Q: The target is bacterial 2-dehydropantoate 2-reductase, with this sequence: MRFLVIGAGAMGCLFAARLARAGFEVTLLEKIDPWVEKINDQGIMVEGVSGAYQVKVPAFSGTPPLQPDLVLICVKSYDTEEAAKTLKSWLNREAVVLTLQNGVGNLEILQDVFGKERVLGGVTANGATVLGPGRIRHAGEGDTLIGPAGGDAEKVVSSFRRAGFKTEAVDRVQDLLWGKLIVNVGINALAAITRVKNGRLPHIEGTRILMAQAVEEAVAVAKAKDIRLPYPDPLAKVLEVCQATAGNVASMLQDILNEKMTEISFINGAIVREGEAFGIATPVNRTLTTLVNAIQASYGDRV

The starting minibinder is: MSKLVLQYLARYEEISATSKNYEEALDRFMALRSEMRNDPDLTDEEKEILDFVTDFFIDDAEGRDR

In silico complex, binder last:
């Protein structure tokens, strides 16, 4: 099986290195030319819980010279659509595309471009950090779940197991992704707009009301999409996470404080887009999305 | 939540408060998650709760250094 890994960040390098070390043919695609040069010169260097080693993996910034059997998408969510459209222009119709990216929206983008039958989704609990171009630390091992179950998923699961990943095939990948999404829908934008720690959100009347309404809209969309959430009371789960992470500054609030692009389009924005597809009104999610986008568009105008 | 779950949550919070950067925080979260998943005194349901919450601690720690 020939692998193409898109994105040479922490997870992309981890997957590429482990698969190449297992004897698979692996190629990296990375848009940052100095990173491509470094990886081609030195290979991928891994340290951490899976050992220390170096492996050669060819890297390209443009179209690679080989057709892969499997493409693994490891770019940031906001780069997924561009990567998919570029791949579509030259990728063999028989190639399968897999995303293990966090968040909702990536799987749907890939399915829209390549068709549902060619796209696998999943989650991984492996963690890694970038130490430099082509240099990563494997911080911890965890399960990888790939689906929908079937012939293509089983081939990928077999390959990942040979590479030393604990991997299983599952039927309902979207249920796993939506379970985390609903919680982020209730927390991230409200924290970002009000600039409070997670634990304060339930105790402020305004954020508590909007949290419940945003979650209710997201649950209606999830139900229309035939999602089986991993908890019986979605608002109670959001409140539980607020309490468990009470001292945290939400990642979206940190993005805004650092004047960076947020993931709003893949959180509340995802609820808006999916709601439109099913004819379900999502006015609170739309308002939160619009407000966060307005903040992002106005960093230079801060008082 | 049980006493043991609350003790684990306090340890997750300590990692967030005392780690100097995301690389250190991730190492410590992953080690704590491994310890938690192997703890015979936690029920399967308690492990699922803590495992689910771990992702949000990791995401928030990454945001600090982003």

A: All structures and binding changes here are computed predictions, unconfirmed by measurement.

Q: The first mutant changes the binder's E to I at position 48, in helix 3, where the glutamate has no steady contact with the target. Does that leave binding unchanged?

A: No, predicted binding goes up. I48 rests against P230 in a target loop, and its nonpolar side chain probably suits the proline ring better than a charged one. This mutant becomes the reference, the best design so far, on which further edits are made.

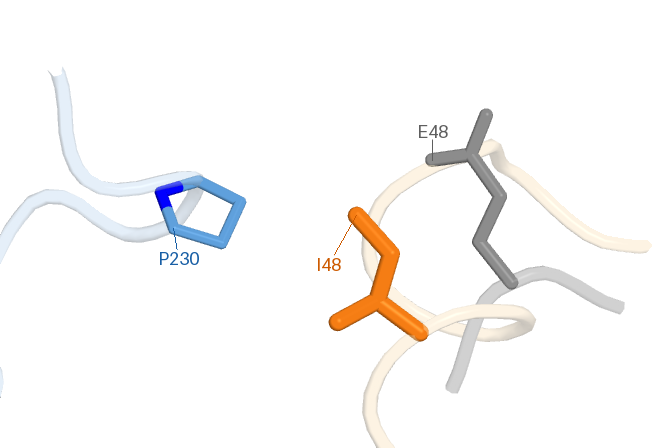
E to I at position 48 beside target P230, with the old side chain gray, the new one orange and target residues blue. Here and below, any dashes link polar atoms that lie close in one sampled model; the discussion ignores those that don't recur across predictions.

Q: Also in helix 3, F52 lies against the target's G179, K180, V183, Y231 and V241. Does F to L at position 52 strengthen binding?

A: No, modelled binding stays about the same, so the reference keeps F52. Leucine retains only K180, and the binder's D60 loses its hydrogen bonds to target Q254. The contacts don't explain why these losses cost so little.

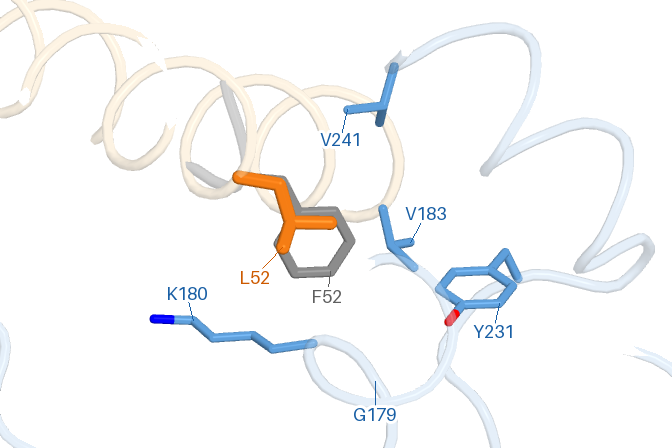
F to L at position 52, with target G179, K180, V183, Y231 and V241.

Q: Further along that helix, F57 touches the target's loop residue N248. True or false: F to Q at position 57 changes binding very little.

A: False; predicted binding deteriorates sharply, and the edit is dropped. The mutant cannot be placed reliably on the target, so its contacts are unknown. The aromatic ring may supply packing that a flexible, polar glutamine cannot.

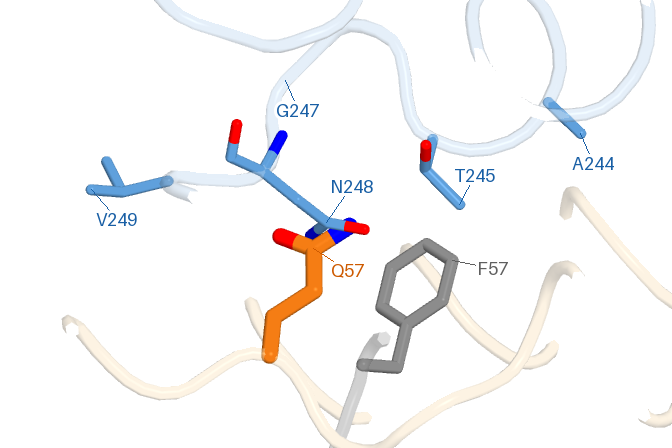
F to Q at position 57, overlaid on the reference pose, with target A244, T245 and N248.

Q: The next mutant pairs L to S at position 26 with R to E at position 66. L26, in helix 2, sits against the target's strand residues T129 and A139, while R66, in the binder's tail, grazes target K260. Is this a gain, a loss or neutral?

A: A large predicted loss, and neither edit is kept. The binder adopts a different pose, with S26 hydrogen bonding to target N258. E66 touches the target's N188 and hydrogen bonds to N198, T245, N248 and S251, largely through backbone atoms. These polar contacts may be a poor substitute for the original packing, but either edit could be responsible.

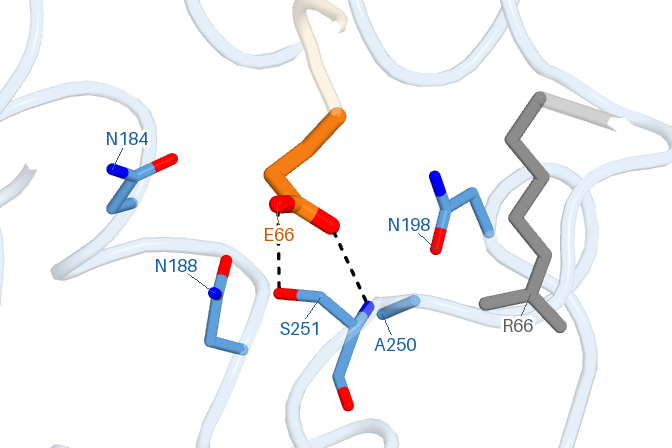
R to E at position 66, with the reference binder overlaid on the new pose, near target N188, N198 and S251.

Q: In helix 3, E45 packs against target K237 and forms a salt bridge with it, while F57 meets target N248. Should I prioritize E to D at position 45 combined with F to Q at position 57?

A: No, deprioritize it; expected binding falls steeply, and the reference stands. No dependable pose emerges. The glutamine edit does the same alone, so it probably accounts for the drop, and this says little about D45.

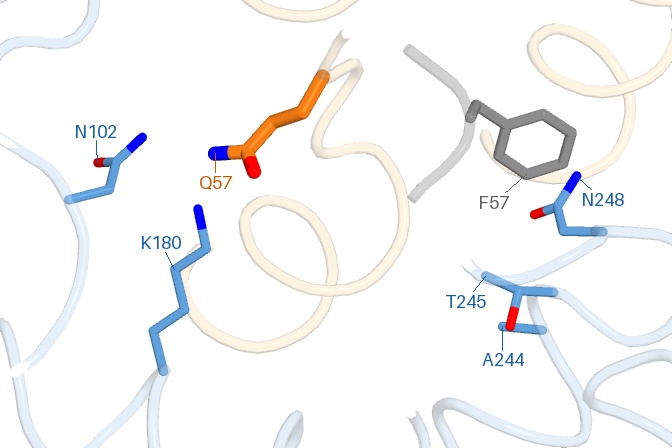
F to Q at position 57 in the double mutant, overlaid on the reference pose, with target A244, T245 and N248.

Q: R33, in helix 2, only brushes target A125, while D55, in helix 3, lies against target K180 in a salt bridge. Is R to L at position 33 with D to I at position 55 an upgrade?

A: No, a large predicted downgrade, so both edits are set aside. The binder's placement becomes uncertain. Isoleucine cannot pair with the lysine's positive charge, which is a plausible cause, though the edit at 33 may also contribute.

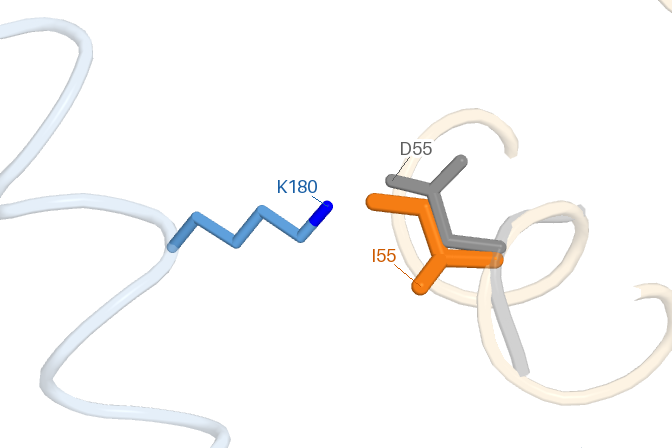
D to I at position 55, overlaid on the reference pose, with target K180.

Q: In helix 1, L9 rests on target A244. Does L to F at position 9 leave binding unchanged?

A: No, computed binding goes far down, and L9 stays. There is no trustworthy pose to inspect. Both residues are hydrophobic, so shape is the likelier problem: the rigid ring may crowd the target helix or the binder's own core.

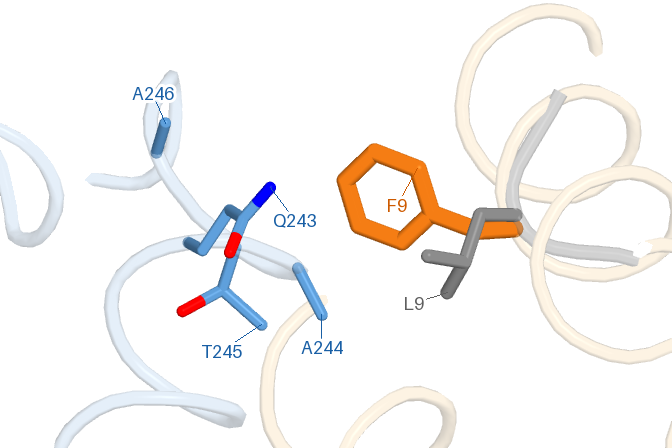
L to F at position 9, overlaid on the reference pose, with target Q243, A244, T245 and A246.

Q: Back to the binder's E45, the salt bridge partner of target K237. Does E to M at position 45 strengthen binding?

A: No, predicted binding stays about the same, and the reference keeps E45. Methionine gives up the charge pair but lies against the target's Y231 and K237, so the added packing may roughly repay the loss.

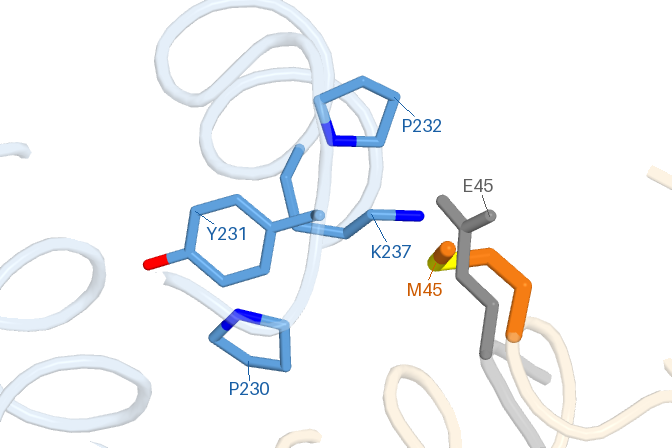
E to M at position 45, with target P230, Y231, P232 and K237.

Q: K3, in helix 1, makes no lasting target contact, while I49, in helix 3, meets the target's K237, E240 and V241. True or false: K to E at position 3 with I to T at position 49 changes binding very little.

A: False; modelled binding improves, and both edits enter the reference. E3 still has no steady partner, and T49 only skims K237 and E240. Elsewhere, the binder's Y22 and E23 gain contact with target T129, and E23 with target L131. A small polar residue may suit the charged neighbours of position 49, or E3 may improve the overall charge balance, but neither edit can be credited alone.

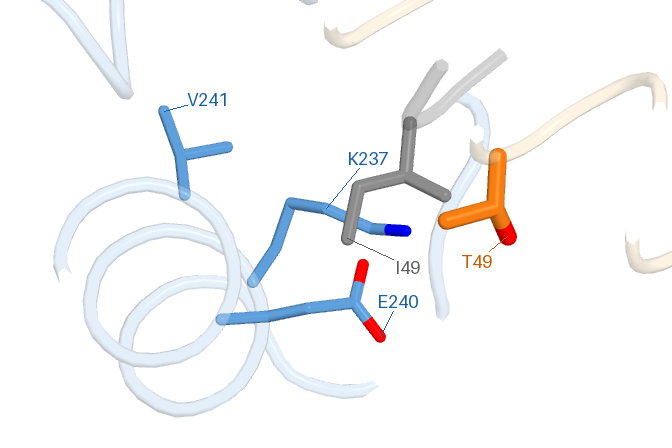
I to T at position 49, with target K237, E240 and V241.

Q: In this reference, F52 contacts the target's G179, K180, V183, K237 and V241. How would you label F to L at position 52 now: gain, loss or neutral?

A: A predicted gain, and L52 joins the reference. This time leucine keeps all those partners except G179. The binder's M30 also picks up target N126 and G127, and its E45 forms the salt bridge with target K237. Since the same edit is neutral on the earlier background, context seems to matter; perhaps T49, a helical turn away, lets leucine settle differently.

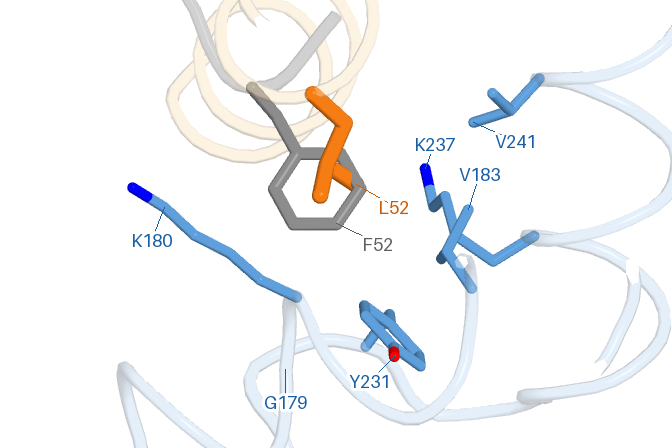
F to L at position 52, with target G179, K180, V183, K237 and V241.

Q: In helix 2, Y22 grazes target T129, while E23 touches target R137 and lies near the like charge of target E47. Should I prioritize Y to F at position 22 with E to A at position 23?

A: No particular reason to; expected binding is essentially unchanged, and neither edit is carried forward. F22 settles against T129, while A23 lightly touches the target's T129 and L131. Relief from charge repulsion may offset the lost contact with R137.

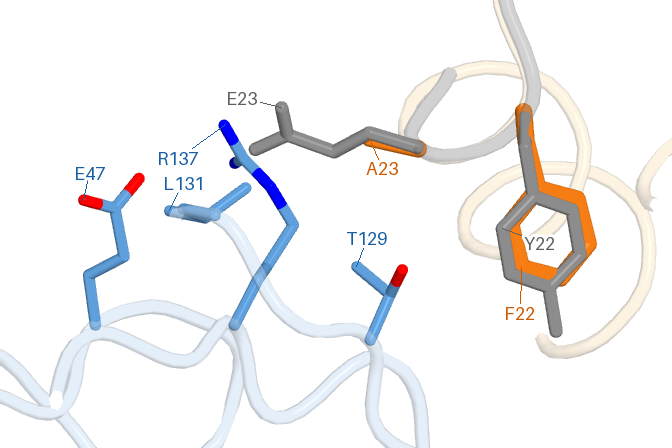
Y to F at position 22 and E to A at position 23, with target E47, T129, L131 and R137.

Q: So E23 remains beside target R137 and E47, and L26 still covers target T129 and A139. Is E to F at position 23 with L to S at position 26 an upgrade?

A: No, a predicted downgrade, leaving the reference as it is. F23 packs against T129, but S26 hardly reaches it and loses A139. Both mutants carrying S26 fare worse, which suggests that serine is too small and polar for this strand surface, although that edit never appears alone.

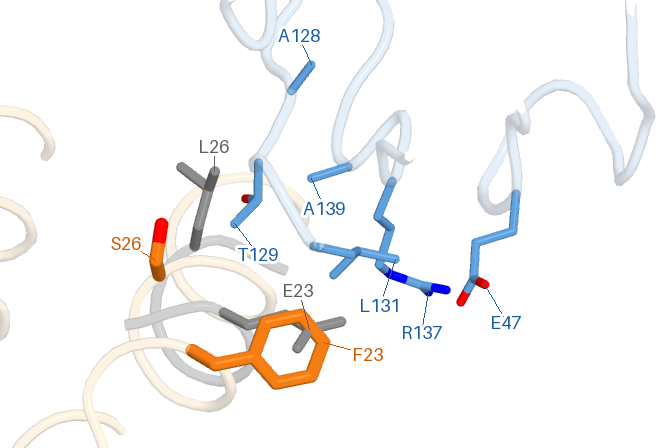
E to F at position 23 and L to S at position 26, with target E47, T129, R137 and A139.

Q: D60, in helix 3, hydrogen bonds to the target's N248, Q254 and the backbone of V249. Does D to V at position 60 leave binding unchanged?

A: No, computed binding drops a long way, so D60 stays. The binder shifts to another pose, with V60 against the target's V130, L131 and G132. Valine's side chain cannot hydrogen bond, so the edit probably removes an anchor for this end of the helix.

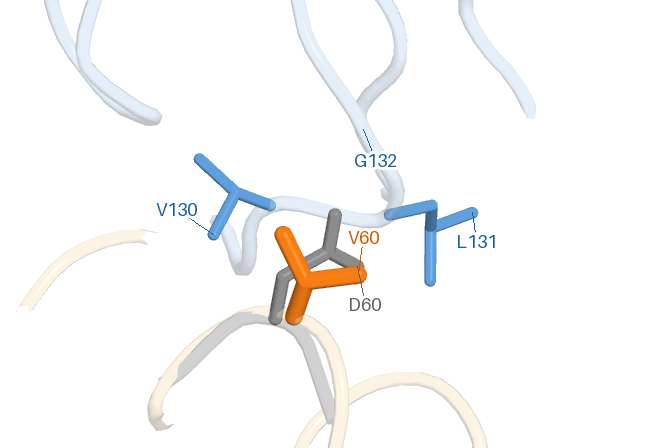
D to V at position 60, with the reference binder overlaid on the new pose, near target V130, L131 and G132.

Q: In the same helix, E45 pairs with target K237 and V53 rests against target T245. Does E to D at position 45 with V to A at position 53 strengthen binding?

A: Yes, it strengthens predicted binding, and both edits are kept. D45 holds the salt bridge and adds a hydrogen bond from its backbone to K237, despite lying near the negative charge of target E240. A53 only brushes the target's A244 and T245. Shorter side chains may let the helix seat more comfortably, but their separate contributions are unknown.

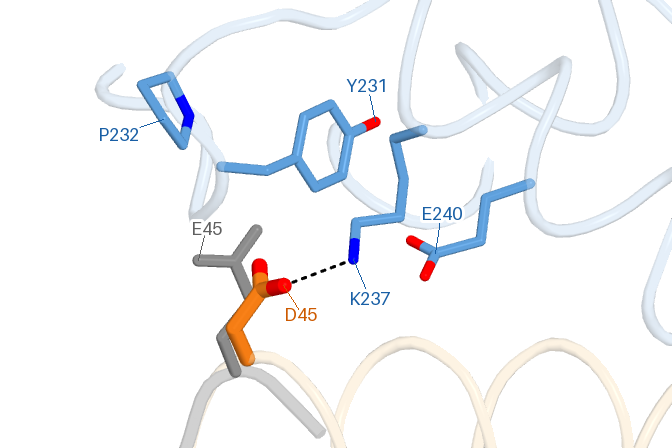
E to D at position 45, with target Y231, P232, K237 and E240.

Q: Which design ranks best overall?

A: This reference, predicted to bind far better than the start, with a confidently modelled interface. It carries E3, D45, I48, T49, L52 and A53: MSELVLQYLARYEEISATSKNYEEALDRFMALRSEMRNDPDLTDDEKITLDLATDFFIDDAEGRDR

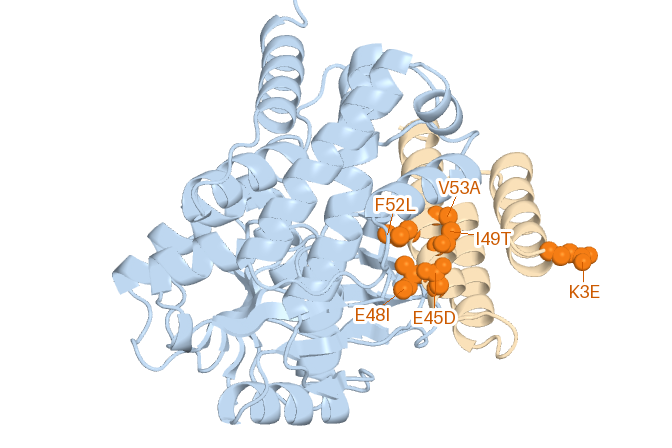
The final complex, with the target pale blue, the binder pale orange and side chains that differ from the start as orange spheres.

Q: What does this target want from a binder?

A: The predictions favor a hydrophobic face on helix 3: I48 on target P230, L52 and F56 on target V183 and V241, and aromatic F57 on target N248. The other helices add L9 against target A244, and L26 and M30 on the target's strands around A139.

Around that face, they favor acidic side chains opposite the target's basic ones, with D27 at R137, D45 at K237 and D55 at K180, though methionine is tolerated at 45. D60 supplies hydrogen bonds to the target's N248, V249 and Q254. Smaller residues at 49 and 53 do well, each alongside another edit, and leucine's advantage at 52 depends on the background.

The predictions argue against phenylalanine at 9, glutamine at 57 and valine at 60. Less certainly, because the edits come in pairs, they also disfavor serine at 26 and giving up the charge at 55.